# Side-chain variants of a minibinder against ORF 95

The starting design is a 71-residue minibinder, modelled with its first and third helices against a largely helical surface of ORF 95.

Target sequence: MTTLGEMIRKHREDLLQASDTFEDVLYAEAKESSKTPYGAIMTLKKAKGDLPDSYAGTKEDIISYALASKEIDNVINRIRSEALKRVWEDEDAAQ

Starting design: SNIKDIIELNMKLRILAIGPGPPSEKLAKSIYEGIKNVKDPLIKKYGIDQFKKQAKKKPSKVSAKYLKKLQ

Predicted structure:
């Protein structure tokens, strides 16, 4: 028998896992989309700007759009952070 | 670049995951088309796996119909 607390925790874990998976997928695709971190970030910013307004649709729609916006920002931040490290380390592999 | 397609698919899969029951015909068809039209095999696998996961939690003939089309 599953308690209410277990149901809430499992729902939260499912949402967190799906978000992490999406961010990894989006990160990989963004890096494939351009030869430069700047180009990848600009692509992601364009896509973020094309998201529907948060006022549109059902409650589920609004939540989904807001999460997508945050997930895109997380990927942008990840790419930006990596690029700053590479500038200091020269373009060679980190060894 | 499939960035827009990936984001749209994720938003639809998230709507399905958050929703209280199985998907409408419109939502299920939209998810199917999103998965079918994505070129990247890793993203297709992600979409199929998420759709299957939700279809197990919230069974319906509509979900079964569109999952069968993805085989």
């Amino acid at each position: 028998m599953t308690t209410l607390g277990e149901m809430i925790r499992k729902h939260r874990e499912d949402l967190l896992q799906a978000s992490d998976t999406f961010e990894d997928v989006l990160y990989a695709e963004a890096k494939e989309s351009s030869k430069t971190p700047y180009g990848a970030i600009m692509t992601l910013k364009k896509a973020k700007g094309d998201l529907p307004d948060s006022y549109a649709g059902t409650k589920e729609d609004i939540i989904s759009y807001a999460l997508a916006s945050k997930e895109i920002d997380n990927v942008i931040n990840r790419i930006r952070s990596e690029a700053l490290k590479r500038v200091w380390e020269d373009e060679d592999a980190a060894q | 670049s499939n960035i827009k397609d990936i984001i749209e698919l994720n938003m639809k899969l998230r709507i399905l995951a958050i929703g209280p029951g199985p998907p409408s015909e419109k939502l299920a068809k939209s998810i199917y088309e999103g998965i079918k039209n994505v070129k990247d095999p890793l993203i297709k696998k992600y979409g199929i796996d998420q759709f299957k996961k939700q279809a197990k939690k919230k069974p319906s003939k509509v979900s079964a119909k569109y999952l069968k089309k993805l085989q």

Binder helix 1 runs across the target's Phe22, Leu26 and the stretch from Glu60 to Ile72, while helix 3 lies beside the target's Asp14, Thr21, Phe22 and Val25. Each step makes one mutation in the parent sequence, meaning the best design so far. All structures and binding effects are computed, and only experiments could confirm them.

Step 1. Threonine goes in place of Ser1, a binder loop residue with no stable target contact. The mutation is predicted to be harmless. Threonine makes no lasting contact either, which probably explains the tolerance, and the parent sequence is kept.

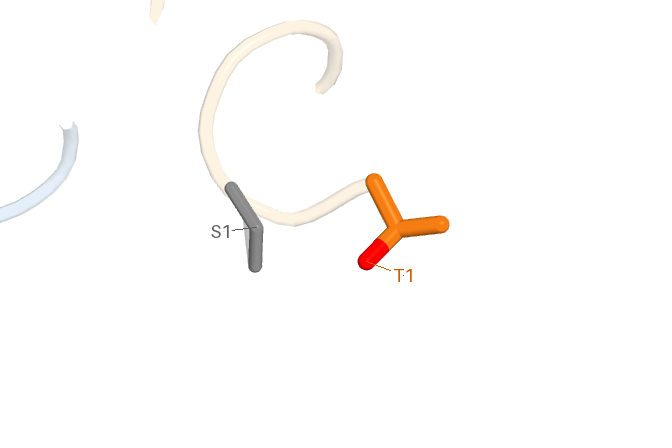
Threonine (orange) in place of Ser1 (gray), with the old binder overlaid on the new pose; target residues, otherwise blue, are too distant to draw. Here and below, any dashes link polar atoms that lie close in one sampled model; the text counts only contacts that most of the models share.

Step 2. Leucine goes in place of Ile3, which rests in helix 1 against the target's Leu26, Glu29, Ala30 and Thr43. The variant comes out about level, so isoleucine stays. Leucine keeps these neighbours and adds target Leu44, suggesting that either aliphatic shape fits.

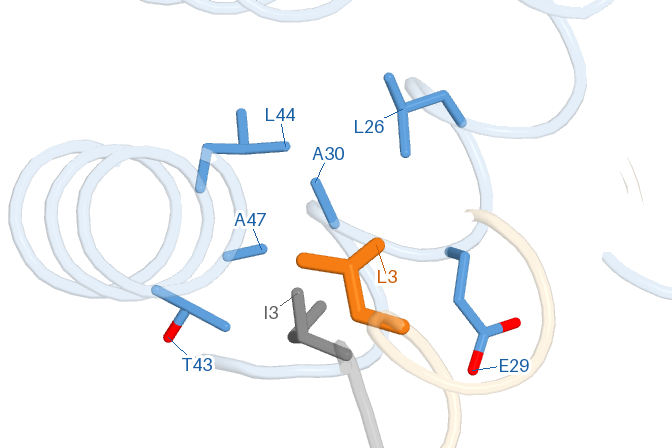
Leucine in place of Ile3, with target Leu26, Glu29, Ala30, Thr43 and Leu44.

Step 3. Serine goes in place of Asp40, a loop residue whose negative charge lies near the target's Glu29. The variant comes out far ahead in the prediction and becomes the parent sequence. Serine hydrogen-bonds to Glu29, so the gain likely comes from exchanging charge repulsion for a compatible polar contact.

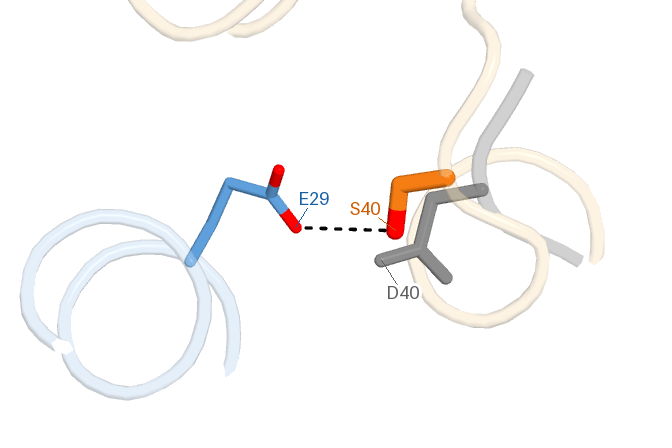
Serine in place of Asp40, with target Glu29.

Step 4. Helix 3 takes leucine in place of Gln50, which only grazes the target's Ala18. The variant scores far below the parent sequence and is dropped. Leucine finds no steady partner, and binder Tyr46 loses target Phe22, although helix 1 gains contacts. The cost may be indirect, arising from how helix 3 sits.

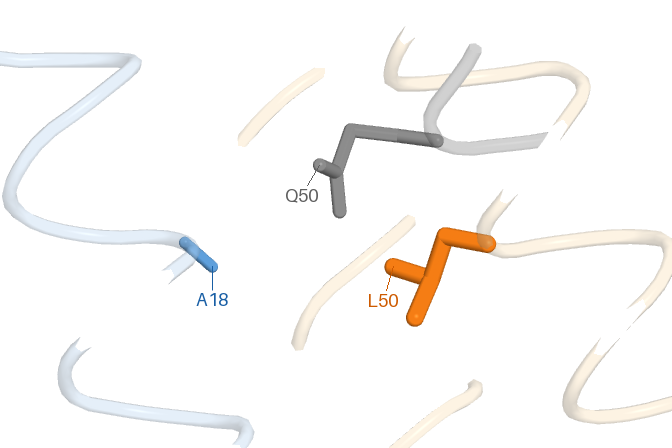
Leucine in place of Gln50, with target Ala18.

Step 5. Tryptophan goes in place of Ile3, among the target's Leu26, Glu29, Ala30 and Thr43. The mutation is predicted to be very harmful. The ring also reaches target Leu44 and Ala47, but binder Ile7 loses Leu26 and Ile72, and binder Ile6 loses Glu29. Its bulk probably disturbs the neighbouring packing of helix 1.

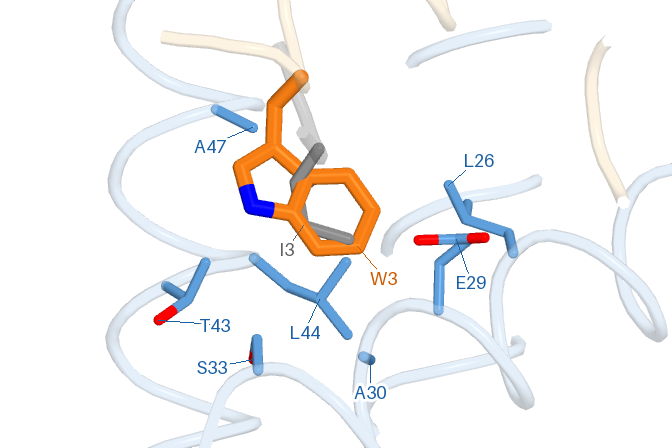
Tryptophan in place of Ile3, with target Leu26, Glu29, Ala30, Thr43, Leu44 and Ala47.

Step 6. Helix 1 takes glycine in place of Met11, which lies against the target's Leu51, Tyr65 and Ala68 and makes a backbone hydrogen bond to Ser64. The prediction is essentially unchanged, and methionine stays. Glycine keeps only the hydrogen bond. Nearby contacts rearrange, but they do not clearly explain why losing the side chain costs so little.

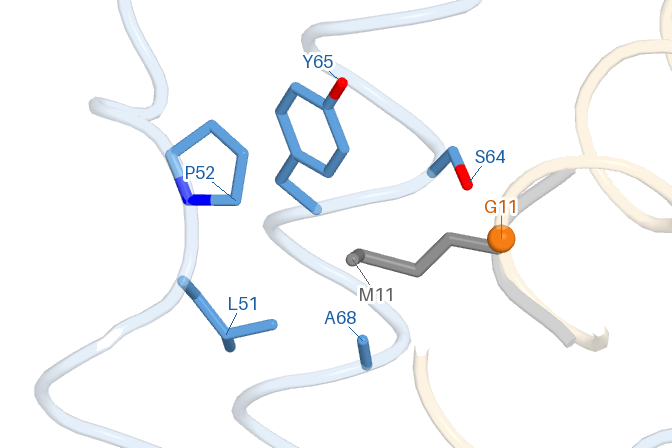
Glycine in place of Met11, with target Leu51, Pro52, Ser64, Tyr65 and Ala68.

Step 7. Lysine goes in place of Ala17, a helix 1 residue in faint contact with the target's His11 and Leu15. The variant is less likely to bind, by the model. Lysine settles against Leu15, but losses elsewhere include the hydrogen bond from binder Ser40 to target Glu29. Accommodating the longer side chain may shift the binder.

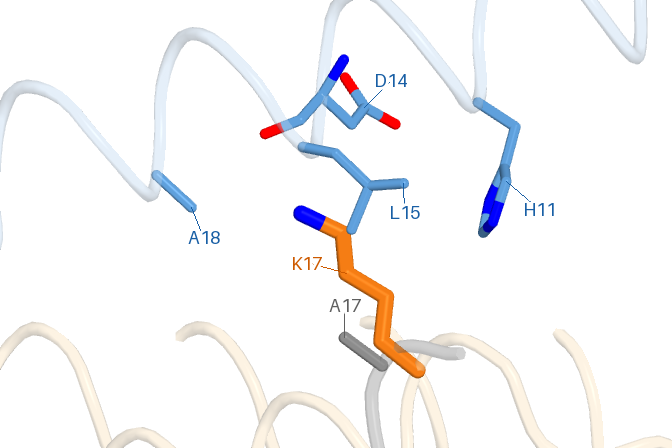
Lysine in place of Ala17, with target His11, Asp14, Leu15 and Ala18.

Step 8. Arginine goes in place of Ser40, the loop residue hydrogen-bonded to the target's Glu29. The variant comes out far behind in the prediction. Arginine forms salt bridges with target Glu29 and Glu32, so the contacts alone do not explain the result. Exposed salt bridges may repay too little of the cost of ordering a long, flexible side chain.

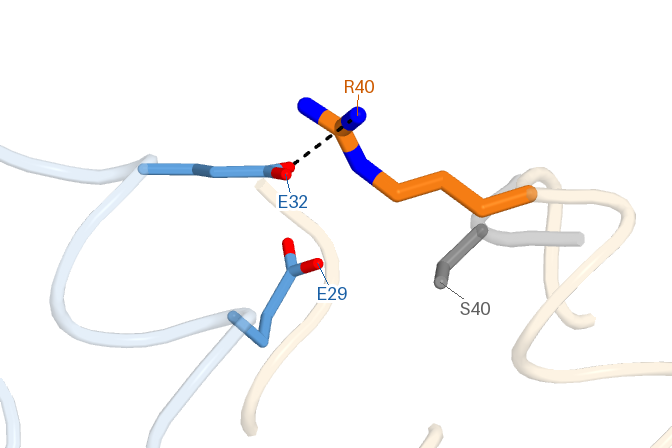
Arginine in place of Ser40, with target Glu29 and Glu32.

Step 9. Helix 1 takes glutamate in place of Ile3, the neighbour of target Leu26, Glu29, Ala30 and Thr43. The variant scores far below the parent sequence. Glutamate hydrogen-bonds to target Ser33 but retains only Thr43 from the earlier packing. A carboxylate is probably ill suited to a largely nonpolar patch bordered by Glu29.

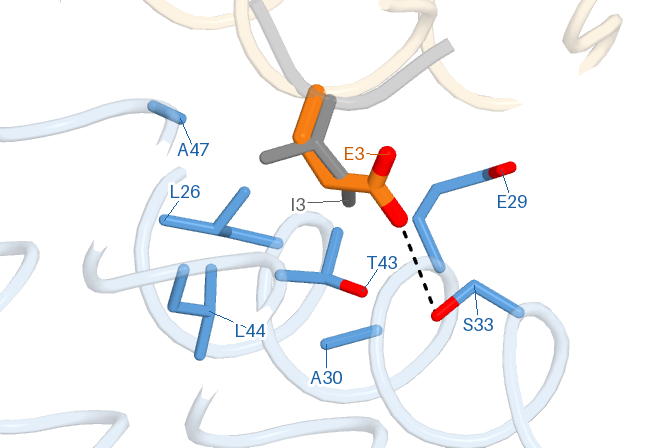
Glutamate in place of Ile3, with target Leu26, Glu29, Ala30, Ser33 and Thr43.

Step 10. Glycine goes in place of Lys53 in helix 3, which forms a salt bridge with target Asp14 in the starting design but only brushes it in the parent sequence. The mutation is predicted to be harmful. Glycine has no stable target contact, and either the lost positive charge or a more flexible helix could be responsible.

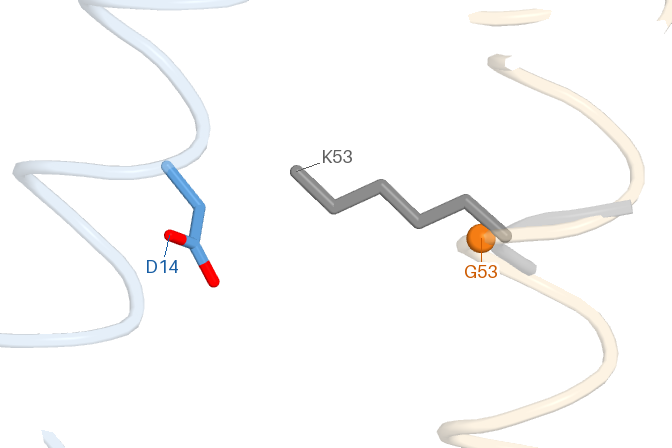
Glycine in place of Lys53, with target Asp14.

Step 11. Helix 3 takes aspartate in place of Leu42, which lightly touches the target's Val25. The variant scores about the same, and leucine stays. Aspartate touches Val25 just as lightly, suggesting an edge position where a charge can remain in water.

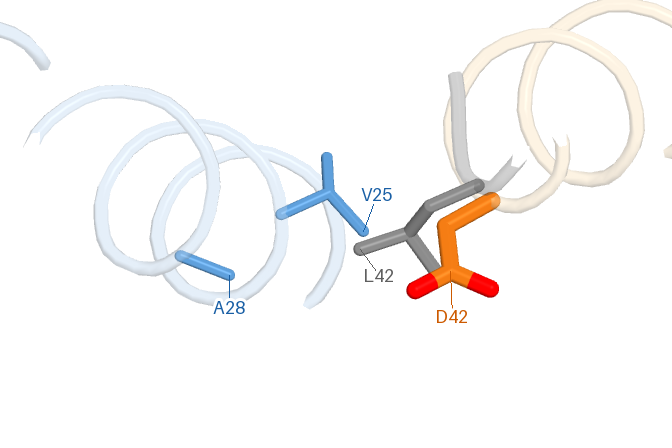
Aspartate in place of Leu42, with target Val25 and Ala28.

Step 12. Arginine goes in place of Ile3, which meets the target's Leu26, Glu29, Ala30 and Thr43. The variant is much less likely to bind, by the model. Its placement on the target is too uncertain to assign contacts. A long, charged side chain presumably fits poorly where isoleucine and leucine are accepted.

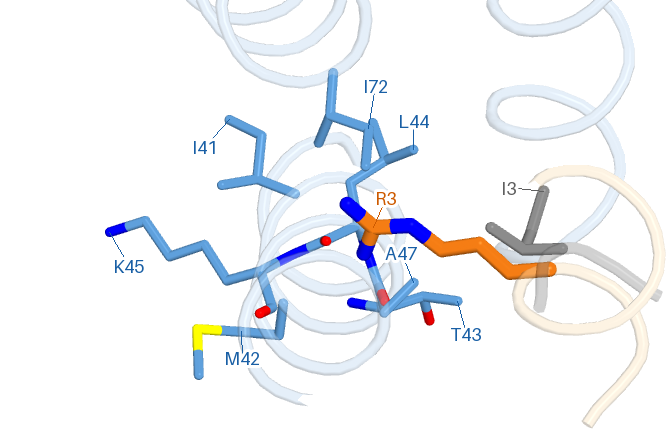
Arginine in place of Ile3, overlaid on the earlier design's pose, with target residues including Thr43, Leu44, Ala47 and Ile72.

Step 13. Helix 3 takes methionine in place of Ile43, which leans on the target's Val25. The mutation is predicted to be helpful and joins Ser40 in the parent sequence. Methionine reaches target Phe22 as well as Val25, while binder Met11 and Arg14 gain target Pro52 and Ala18, respectively. The longer, unbranched side chain probably covers this hydrophobic patch more fully.

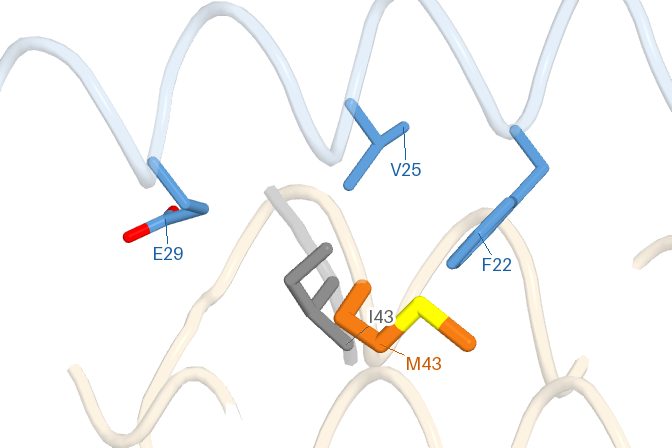
Methionine in place of Ile43, with target Phe22, Val25 and Glu29.

Step 14. Leucine goes in place of Asn10, a helix 1 residue that touches the target's Phe22 and hydrogen-bonds to Glu71. The variant comes out far behind in the prediction. Leucine keeps Phe22 but cannot make the hydrogen bond, and binder Ile6 and Met43 both lose Phe22. The polar link likely helps align the surrounding packing.

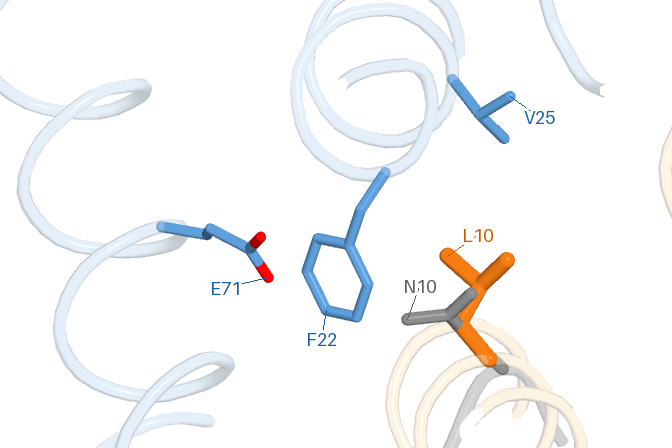
Leucine in place of Asn10, with target Phe22, Val25 and Glu71.

Step 15. Helix 1 takes phenylalanine in place of Ile6, which contacts the target's Phe22 and Glu29. The mutation is predicted to be harmless but is not carried forward. The ring lies against target Phe22, Val25 and Leu26, while binder Ile3 loses Leu26 and Thr43. Gains and losses appear to cancel.

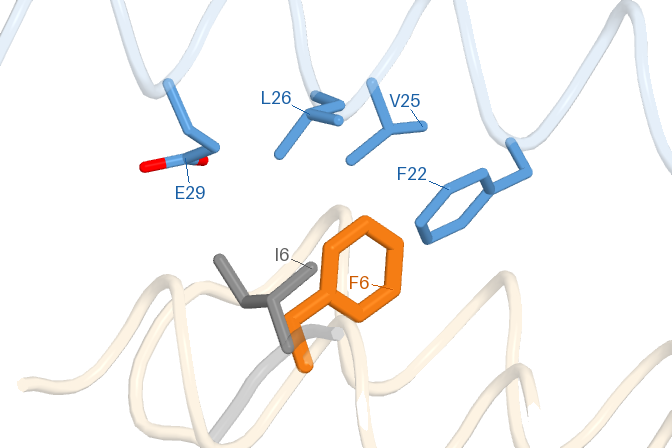
Phenylalanine in place of Ile6, with target Phe22, Val25, Leu26 and Glu29.

Step 16. Lysine goes in place of Gln50, just within reach of the target's Ala18. The variant scores below the parent sequence. Lysine makes no lasting contact, and binder Tyr46 loses its hydrogen bond to the Ala18 backbone, among other shifts. As with leucine here, the effect seems indirect, and the contacts leave its cause unclear.

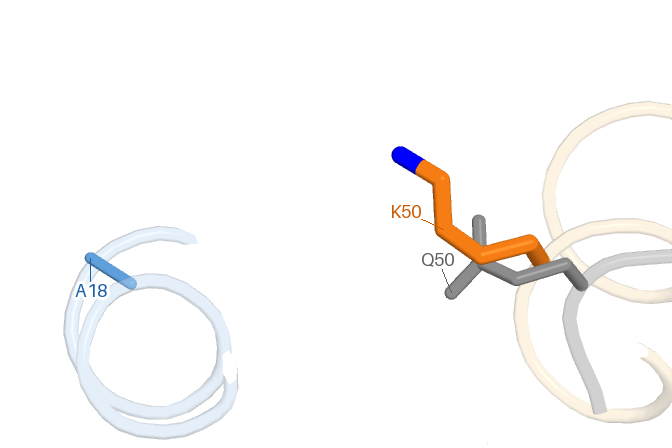
Lysine in place of Gln50, with target Ala18.

Step 17. Helix 3 takes phenylalanine in place of Tyr46, which covers the target's Thr21 and Phe22 and hydrogen-bonds to the Ala18 backbone. The variant comes out about level, so tyrosine stays. Phenylalanine lacks the hydrogen bond but rests against Ala18, Thr21 and Phe22, suggesting that the hydroxyl is dispensable.

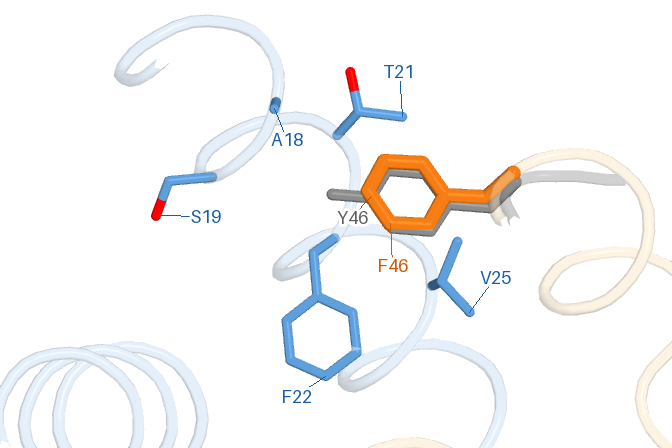
Phenylalanine in place of Tyr46, with target Ala18, Thr21 and Phe22.

Step 18. Arginine goes in place of Lys57, which forms a salt bridge from helix 3 to the target's Asp14. The prediction hardly changes, and lysine stays. Arginine instead lies against target His11 and hydrogen-bonds to it, which may offset the lost salt bridge.

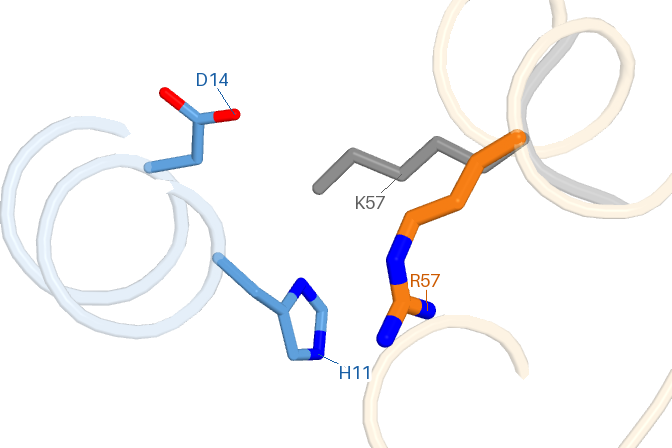
Arginine in place of Lys57, with target His11 and Asp14.

The best design carries serine in place of Asp40 and methionine in place of Ile43. It scores far above the starting design, and its interface is predicted with confidence.

Final design: SNIKDIIELNMKLRILAIGPGPPSEKLAKSIYEGIKNVKSPLMKKYGIDQFKKQAKKKPSKVSAKYLKKLQ

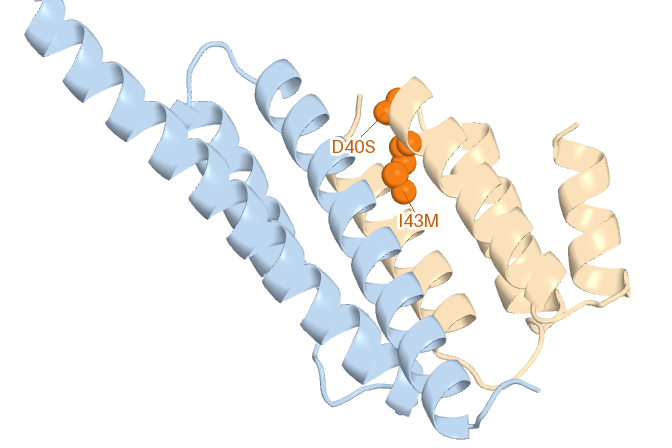
The final complex, with the target pale blue, the binder pale orange, and the Ser40 and Met43 side chains as orange spheres.

Against ORF 95, the predictions favor hydrophobic cover over the target's Phe22, Val25 and Leu26. On the binder, this means isoleucine or leucine at position 3 and methionine at 43, with room for isoleucine or phenylalanine at 6 and tyrosine or phenylalanine at 46. They also favor small, neutral hydrogen-bond donors facing the target's glutamates: Asn10 for Glu71 and Ser40 for Glu29. Binder Ile7, Arg14, Ile15 and Ile18 extend the modelled interface, although no step tests them, while positions 1, 11, 42 and 57 tolerate the substitutions tried.

The predictions disfavor great bulk or charge at binder position 3, leucine at 10, lysine at 17, and aspartate or arginine at 40. They also favor keeping Gln50 and Lys53, even though both touch the target only lightly.